The target is Cx9C motif-containing protein 4, from Phasianidae.

Target sequence, whose residues carry no prefix: MSQKDPCQKQACEIQKCLQANNYVESKCEAVLREMRKCCARYPKGRSICCSGFEKEEREKRKATSEGIPPPPQ

Starting antibody Fv, with heavy (H:) and light (L:) chains each numbered sequentially: VH: EVQLVQSGAEVKKPGSSVKVSCKASGGTGKAVEYSWVRQAPGQGLEWMGGIFQIIDLANYAQKFQGRVTITADESTSTAYMELSSLRSEDTAVYYCARVTVKNGERKESWGQGTLVTVSS VL: NFMLTQPHSVSESPGKTVTISCTRSSGSIGSEFVYWYQQRPGSAPTTVIYRNTERHSGVPDRFSGSIDSSSNSASLTISGLKTEDEADYYCQSYEDDSLEAVFGGGTKLTVL

Predicted structure:
């Protein structure tokens, strides 16, 4: 199999935080922020773990251009 | 009362791909996590990966990295698991599990399983 | 990576109490949550215990989970054993860093 995904560690920290905090995202803002930083370093599908964050960035871009508030971070 | 209904059994040739669906019906609340677990004939449970639906964040077992993809579609309450480059040892029942949280209560539901048989 | 070792099988009479152990081979059992699943013959798994000790909705209080750091193990205890409890039971935890889920080998509970 291929090498580990470059953002795997950050993905694992998010999973751990969400499971420990009953999936309350606001309690996990720090680990979510670290994941966004990692995904910024590996754009354009270079990290499979980042697919959801790349999709989220596209939706934020669309929402801003259409006047729909973006989801909370 | 939530039911997870998985797609039907499949027979596949080595080297092909399979995509199994898992649809929630009759339920309330949004999924916070889907997980995929398989069970080879006469064997125990083996975790393949999972997805946190709200942020579309996937985590995969290293054994399957590179040939498994897990996705979810909020609009249809459906999760998918696609396994490529199938081998005979991939013959198993594939289960999905879905976690919701409502009023602080965590609930996990399991699908009925999908038999995937890989044979030449 | 670590293994979770369960007894291959256990048996006990109706009304009695059984304990199914789940021993972690390396690292601490307490470093990550332990989950327990029941699988009746021919059926999908169902979730019994979350996060070491929390019972899933609909699970009778005669099912309990515990952690013993001295033996580096988790346990599922079933009191007031009923014939309907006859099933395979799996423990599951996570790798510390990767959070890859690890299942125990499973324990077949026979109620005689």
């Amino acid at each position: 199999m291929s090498q580990k995904d470059p953002c795997q560690k950050q993905a694992c920290e998010i999973q751990k935080c969400l499971q420990a905090n009953n999936y309350v995202e606001s309690k996990c803002e720090a680990v979510l922020r670290e994941m966004r930083k990692c995904c910024a370093r590996y754009p354009k599908g270079r990290s499979i773990c980042c697919s959801g964050f790349e999709k989220e960035e596209r939706e934020k871009r669309k929402a801003t251009s259409e006047g729909i508030p973006p989801p909370p971070q | 009362e939530v039911q997870l209904v998985q797609s039907g059994a499949e027979v596949k040739k080595p080297g092909s791909s399979v995509k199994v669906s898992c649809k929630a019906s009759g339920g309330t609340g949004k999924a916070v996590e889907y997980s995929w677990v398989r069970q080879a004939p006469g064997q125990g449970l083996e975790w393949m990966g999972g997805i946190f639906q709200i942020i579309d964040l996937a985590n995969y077992a290293q054994k399957f990295q590179g040939r498994v993809t897990i996705t979810a579609d909020e609009s249809t309450s459906t999760a998918y698991m696609e396994l490529s480059s199938l081998r005979s040892e991939d013959t198993a029942v594939y289960y999905c599990a879905r976690v919701t949280v409502k009023n602080g209560e965590r609930k996990e539901s399991w699908g009925q399983g999908t038999l995937v048989t890989v044979s030449s | 990576n670590f293994m979770l070792t369960q007894p291959h099988s256990v048996s006990e009479s109706p009304g009695k109490t059984v304990t199914i152990s789940c021993t972690r081979s390396s690292g601490s059992i307490g470093s990550e949550f332990v989950y327990w699943y029941q699988q009746r013959p021919g059926s999908a798994p169902t979730t019994v215990i979350y996060r070491n000790t929390e019972r899933h909705s609909g699970v009778p209080d005669r099912f309990s989970g515990s952690i013993d750091s001295s033996s580096n193990s988790a346990s599922l205890t079933i009191s007031g054993l009923k014939t309907e409890d006859e099933a395979d039971y799996y423990c599951q935890s996570y790798e510390d860093d990767s959070l890859e889920a690890v299942f125990g080998g499973g324990t077949k509970l026979t109620v005689l």

All the structures and binding effects that follow are computed predictions, and none has been measured.

Our first mutant has leucine in place of H:Phe52 and glutamine in place of L:Arg51, and it ranks about level with the start. Leucine lies against Gln15, Leu18 and Tyr23, just as the ring did, and glutamine takes over arginine's hydrogen bond to the Gln19 backbone. Each seems able to do its predecessor's job. H:Glu33 adds a hydrogen bond to Gln19 with no evident benefit, so we keep the starting design.

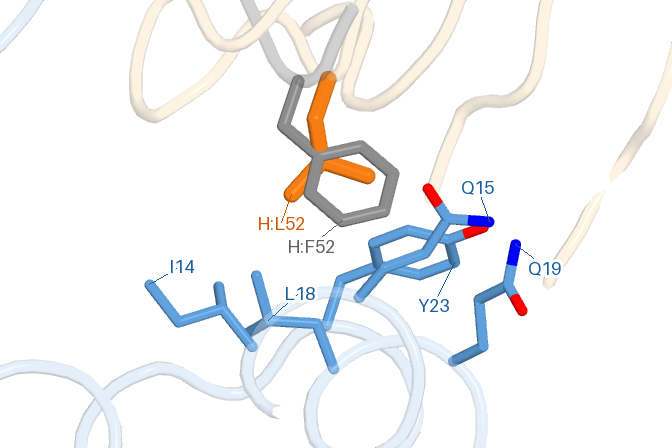
Leucine in place of H:Phe52 near Gln15, Leu18 and Tyr23, with the old side chain gray, the new one orange and target residues blue. Throughout, dashed lines are the polar contacts of just the one model drawn; the text goes by what most predictions agree on, which may be fewer bonds.

Now we pair leucine in place of H:Phe52 with valine in place of H:Glu33, and predicted affinity rises. In CDR-H1, a hydrogen bond to Tyr23 gives way to nonpolar contact, which may suit that aromatic ring better. In CDR-H2, the leucine only grazes Ile14, Leu18 and Tyr23. The binder also shifts: L:Phe33 reaches Gln19, H:Leu57 leaves Ala11 and Ile14, and H:Asn59 loses its hydrogen bond to Gln8. Valine is the likelier contributor, but neither swap is tested alone. Both carry forward into the best design so far.

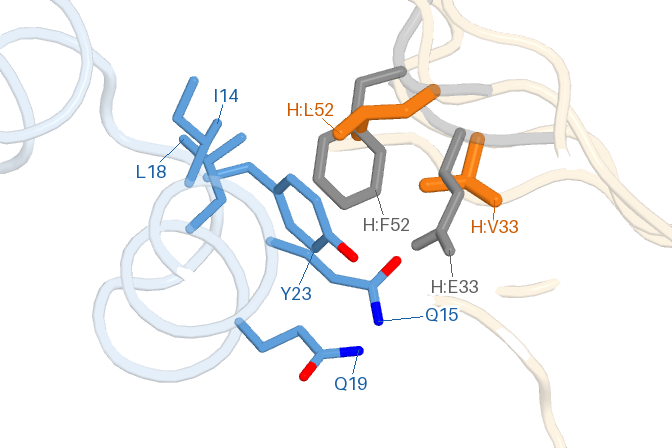
Leucine in place of H:Phe52 and valine in place of H:Glu33, with Ile14, Leu18 and Tyr23.

With phenylalanine back in place of H:Leu52, and phenylalanine in place of L:Tyr94, the modelled interaction gets much weaker. The restored ring meets Gln15, while H:Val33 loses Tyr23. In CDR-L3, position L:94 still touches Gln19 but has no hydroxyl left to hydrogen-bond with it. Either loss could matter, and we keep neither swap.

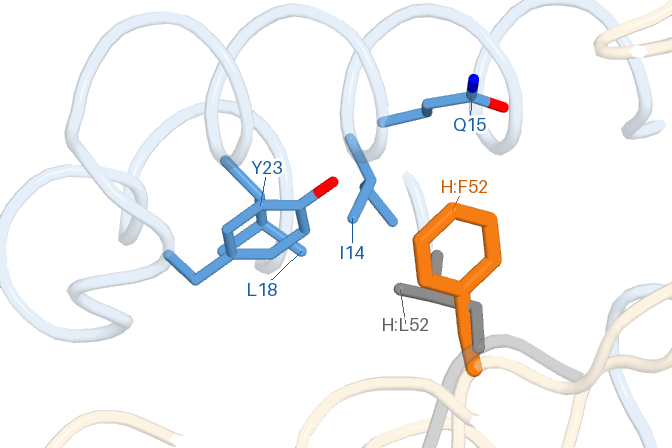
Phenylalanine in place of H:Leu52, beside Ile14, Gln15, Leu18 and Tyr23.

Valine in place of H:Leu52, together with glutamine in place of L:Tyr35, comes out far behind in the prediction. The leucine had only light contact with Ile14, Leu18 and Tyr23, as did the CDR-L1 tyrosine with Gln19. The mutant cannot be placed reliably on the target, and those faint contacts don't explain why.

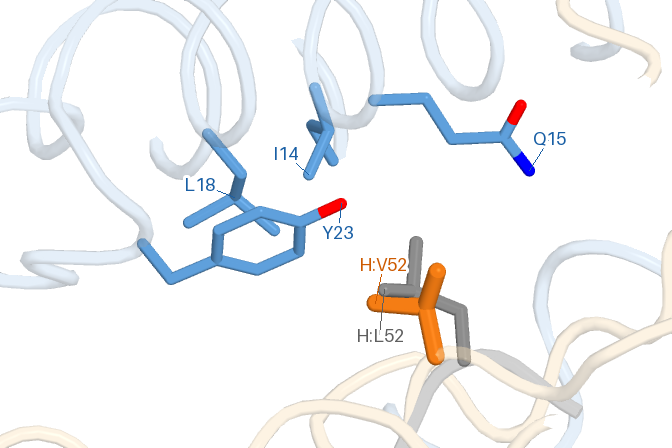
The site of valine in place of H:Leu52, with Ile14, Leu18 and Tyr23.

Next come valine in place of L:Phe33 and glutamate in place of L:Asp97, and predicted affinity falls sharply. The CDR-L1 ring rested on Gln19 and Ala20, which the shorter valine hardly reaches. In CDR-L3, aspartate brushed Gln8 and Cys12, while glutamate finds no lasting partner. L:Leu99 gains contact with Lys16. Thinner packing may hurt in this version of the binder, but we can't separate the swaps.

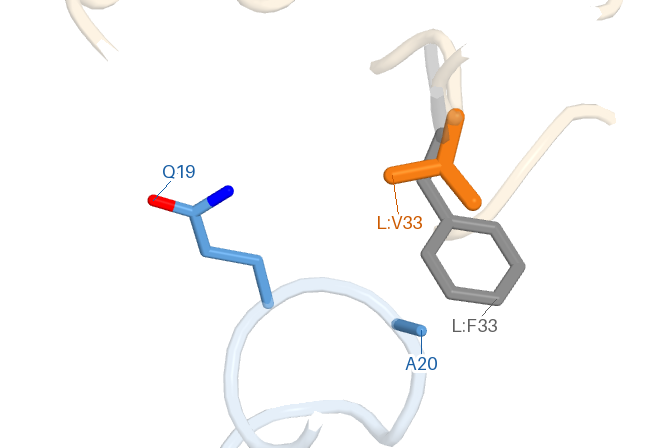
Valine in place of L:Phe33 near Gln19 and Ala20, with the old binder superimposed on the new pose.

Aspartate in place of L:Glu32 leaves the ranking essentially unchanged. This CDR-L1 glutamate forms a salt bridge with Lys16, and aspartate, with the same charge but one carbon less, only just reaches the lysine. That suggests the bridge is worth little, as is common when water competes for the charges. Glutamate stays.

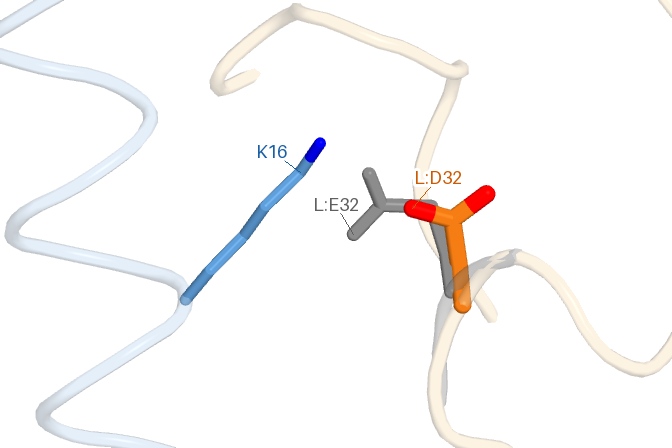
Aspartate in place of L:Glu32, shown with Lys16.

The mutant with threonine in place of H:Ile55 and isoleucine in place of L:Tyr94 ranks lower. H:Ile55, in CDR-H2, sat against the hydrophobic Ile14 and Phe53; threonine instead lies against Glu25, with a hydrogen bond between their backbones. Position L:94 gives up its hydrogen bond to Gln19 and lands by Lys62, Ser65 and Glu66. The binder is docked differently, perhaps because the old contacts helped set its orientation.

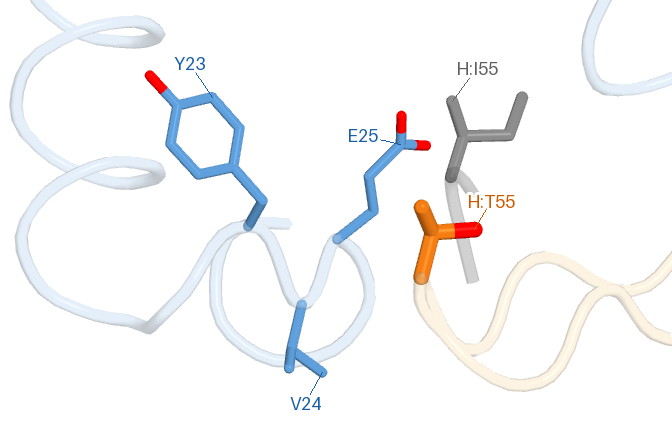
Threonine in place of H:Ile55 near Tyr23, Val24 and Glu25, with the old binder superimposed on the new pose.

Put tyrosine in place of H:Ile55 and tryptophan in place of L:Leu99, and predicted affinity is lower. Tyrosine leaves Ile14, touches Leu32 and Phe53, and hydrogen-bonds to Glu25 and, backbone to backbone, to Gly52. In CDR-L3, tryptophan keeps Gln15 but trades Cys12 for Gln19. Elsewhere, H:Leu57 gains Ala11 and the H:Gly104 backbone bonds to Asn22, while H:Ile54 loses Glu25 and L:Phe33 loses Gln19. The large rings may be making their contacts at their neighbours' expense.

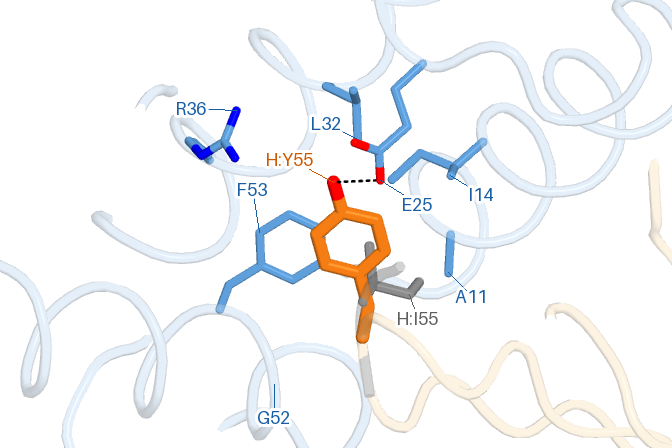
Tyrosine in place of H:Ile55, among Ile14, Glu25, Leu32, Gly52 and Phe53.

Tyrosine in place of H:Ile54, on its own, ranks far lower. The isoleucine fits against Leu18, Glu25 and Leu32, all on target helices, and with tyrosine no dependable binding arrangement emerges. We can infer that this part of CDR-H2 suits a compact aliphatic group and has trouble housing a long ring with a polar tip.

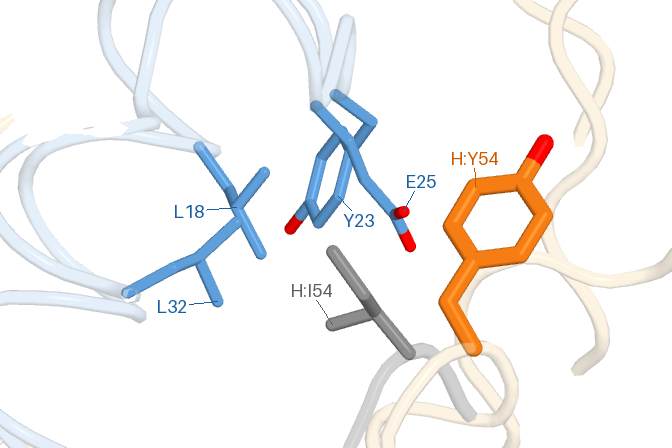
The site of tyrosine in place of H:Ile54, with Leu18, Glu25 and Leu32.

Over in CDR-H3, serine in place of H:Val101 comes out ahead in the prediction. Valine simply leaned on Tyr23. Serine keeps that contact, adds Val24 and hydrogen-bonds to the backbone of Asn22. Loops often leave backbone groups free, which probably explains why a small hydroxyl suits this one. Around it, the H:Gly104 backbone bonds to Asn22, H:Arg106 settles against the same residue, and H:Val32 meets Leu18. This becomes the best design so far.

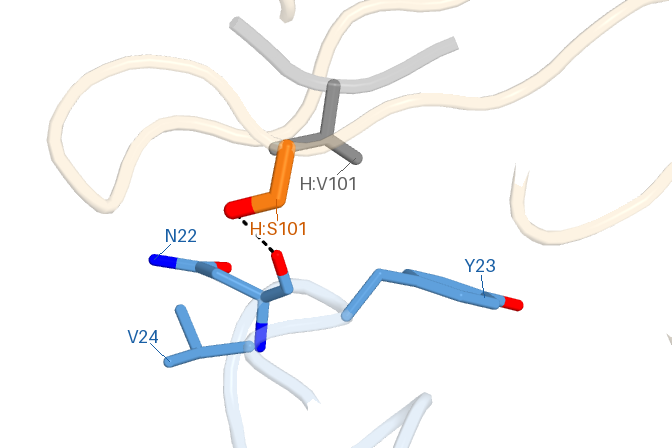
Serine in place of H:Val101, alongside Asn22, Tyr23 and Val24.

With threonine in place of L:Tyr35 and tyrosine in place of L:Leu99, the modelled interaction gets weaker. Position L:35 loses its slight contact with Gln19 and Tyr23. At L:99, the ring keeps Gln15 but moves from Ala11 and Cys12 to Lys16 and Gln19. L:Tyr94 gains a hydrogen bond to Gln19, while H:Lys30 loses its salt bridge with Glu25. Leucine may fit this stretch of helix better than an aromatic does, though each ring has come with another swap.

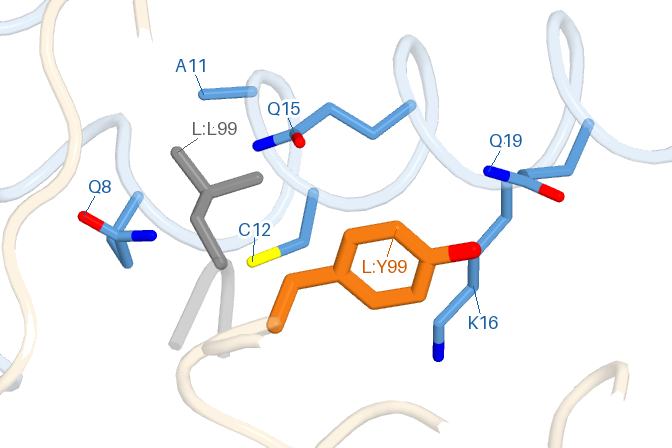
Tyrosine in place of L:Leu99, with Ala11, Cys12, Gln15, Lys16 and Gln19.

Now take arginine in place of H:Lys30 and arginine in place of L:Glu32: predicted affinity is higher. In CDR-H1, the salt bridge with Glu25 persists. At L:32, the bridge to Lys16 goes, but arginine lies along that lysine and hydrogen-bonds to Gln15 and Gln19, whose amides are natural partners for it. H:Leu52 and the L:Leu99 backbone also engage Gln15, and L:Tyr94 meets Gln19, although H:Val32 leaves Leu18 and Tyr23. The credit belongs to the pair, and both join the best design so far.

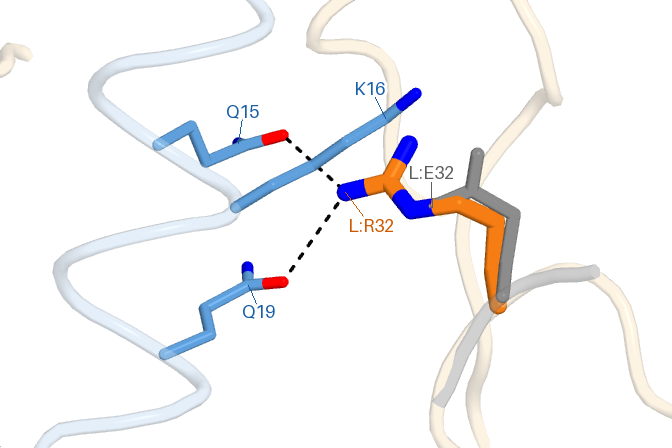
Arginine in place of L:Glu32, beside Gln15, Lys16 and Gln19.

Leucine in place of H:Thr100 makes no real difference to the prediction. Either side chain at this CDR-H3 position only skims Asn22 and Tyr23, so the added hydrophobic surface apparently has little to bury itself against. We keep threonine.

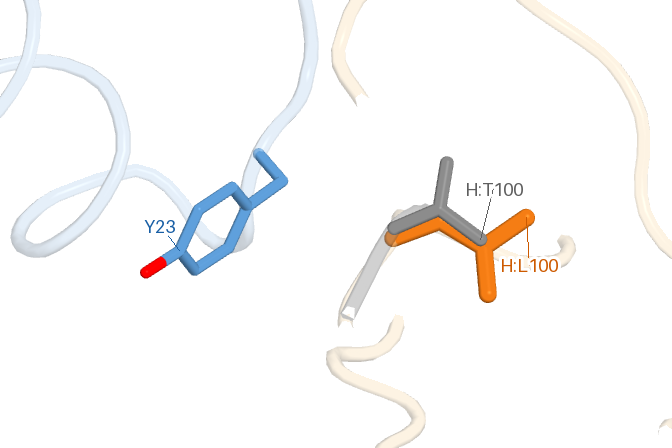
Leucine in place of H:Thr100, shown with Tyr23.

Threonine in place of L:Arg32, with serine in place of L:Tyr35, ranks alongside the best design so far. Neither small residue holds a steady contact, so arginine's bonds to Gln15 and Gln19 disappear, as does tyrosine's faint touch on Gln19. H:Leu52 moves from Gln15 to Ile14, and Gln15 also loses L:Tyr94 and its bond to the L:Leu99 backbone. The arginine's network thus looks dispensable, which cautions us against crediting it for the earlier gain. Neither swap is kept.

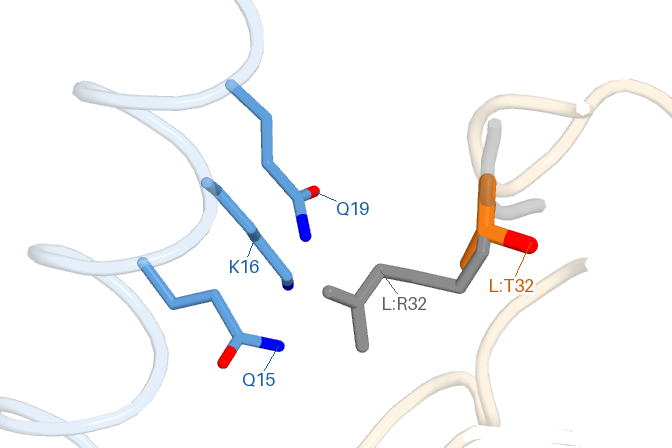
Threonine in place of L:Arg32, beside Gln15, Lys16 and Gln19.

With asparagine in place of L:Phe33 and aspartate in place of L:Tyr35, predicted affinity holds about steady. Asparagine loses Ala20 and only brushes Gln19, aspartate has no stable partner, and L:Tyr94 slips off Gln15. So the L:33 ring appears nonessential here, and the contacts don't explain why the earlier mutant with valine there fared so differently. The best design so far stands.

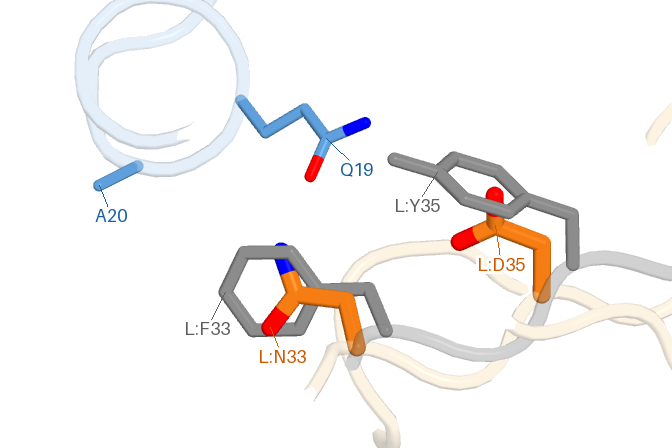
Asparagine in place of L:Phe33 and aspartate in place of L:Tyr35, near Gln19 and Ala20.

Glutamine in place of L:Tyr94 comes out roughly even. Where tyrosine rests against Gln15 and Gln19, glutamine hydrogen-bonds to them. L:Asp97 gains a salt bridge with Lys16 and H:Leu52 reaches Ile14, while the L:Leu99 backbone lets go of Gln15. Polar bonding plausibly offsets the lost ring packing, and tyrosine stays.

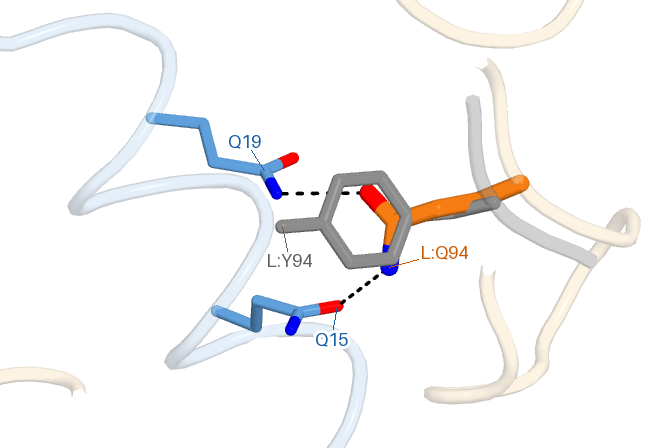
Glutamine in place of L:Tyr94, with Gln15 and Gln19.

Serine in place of H:Gly104 and leucine in place of L:Arg51 leave the modelled interaction about as strong as before. The bond from H:104 to Asn22 uses the backbone, so serine can preserve it. In CDR-L2, leucine loses arginine's hydrogen bond to Asn22 and most of its contact with Ala20, and L:Phe33 leaves Gln19. Those contacts seem to contribute little. We carry neither swap forward.

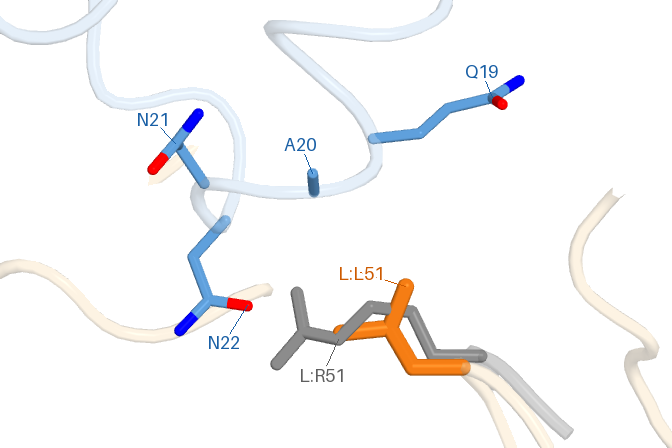
Leucine in place of L:Arg51, near Gln19, Ala20, Asn21 and Asn22.

With valine in place of H:Leu57, predicted affinity falls. This CDR-H2 position keeps Cys49 and adds Met35, while H:Val32 gains Tyr23 and L:Arg51 loses Ala20. The contacts offer no clear explanation, though the shorter, beta-branched valine may fit less snugly. Leucine stays.

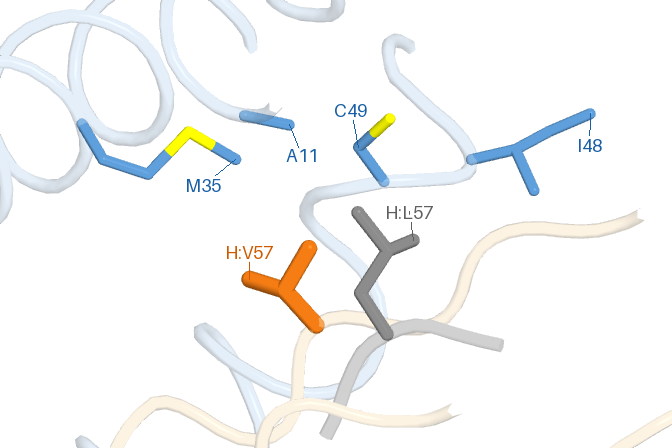
Valine in place of H:Leu57, among Ala11, Met35, Ile48 and Cys49.

The best design overall has arginine in place of H:Lys30, valine in place of H:Glu33, leucine in place of H:Phe52, serine in place of H:Val101 and arginine in place of L:Glu32. It ranks far higher than the start, and its interface is predicted with confidence.

Its sequence is: VH: EVQLVQSGAEVKKPGSSVKVSCKASGGTGRAVVYSWVRQAPGQGLEWMGGILQIIDLANYAQKFQGRVTITADESTSTAYMELSSLRSEDTAVYYCARVTSKNGERKESWGQGTLVTVSS VL: NFMLTQPHSVSESPGKTVTISCTRSSGSIGSRFVYWYQQRPGSAPTTVIYRNTERHSGVPDRFSGSIDSSSNSASLTISGLKTEDEADYYCQSYEDDSLEAVFGGGTKLTVL

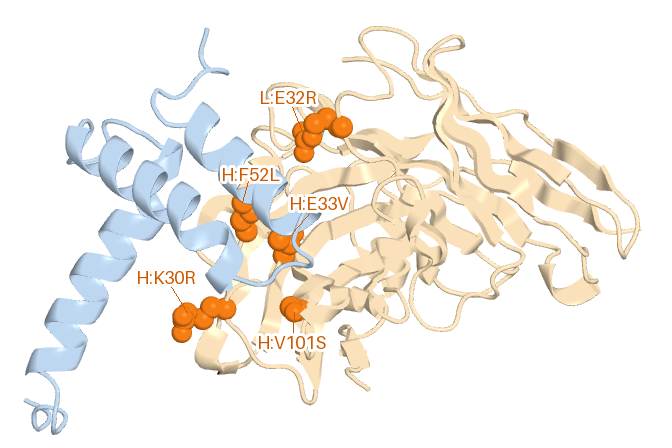
The whole final complex, with the target pale blue, the binder pale orange and side chains that differ from the start as orange spheres.

So what does this target want from a binder? Against its helices, the predictions favor medium-sized aliphatic side chains: H:Ile54 at Glu25 and Leu32, H:Ile55 at Ile14, H:Leu57 at Cys49, and L:Leu99 at Ala11, Cys12 and Gln15. The evidence is cleanest for H:54 and H:57, which are changed singly.

At the loop from Asn22 to Val24, they favor a small hydrogen-bonding residue at H:101, and nonpolar contact with Tyr23 from H:Val33, in combination with H:Leu52. Near Gln15 and Gln19, L:94 does about equally well with tyrosine or glutamine, both capable of hydrogen bonding. Arginines at H:30, opposite Glu25, and at L:32 help as a pair, though L:32 accepts other residues, as do L:51, H:100 and H:104.

The predictions argue against tyrosine at H:54 and valine at H:57. More tentatively, because these come from paired swaps, they disfavor aromatics at L:99, threonine or tyrosine at H:55, purely hydrophobic residues at L:94, valine or a return to phenylalanine at H:52, and valine at L:33 with glutamate at L:97. What they favor most consistently is a close aliphatic fit on the helices, joined by a small polar partner for the loop's backbone.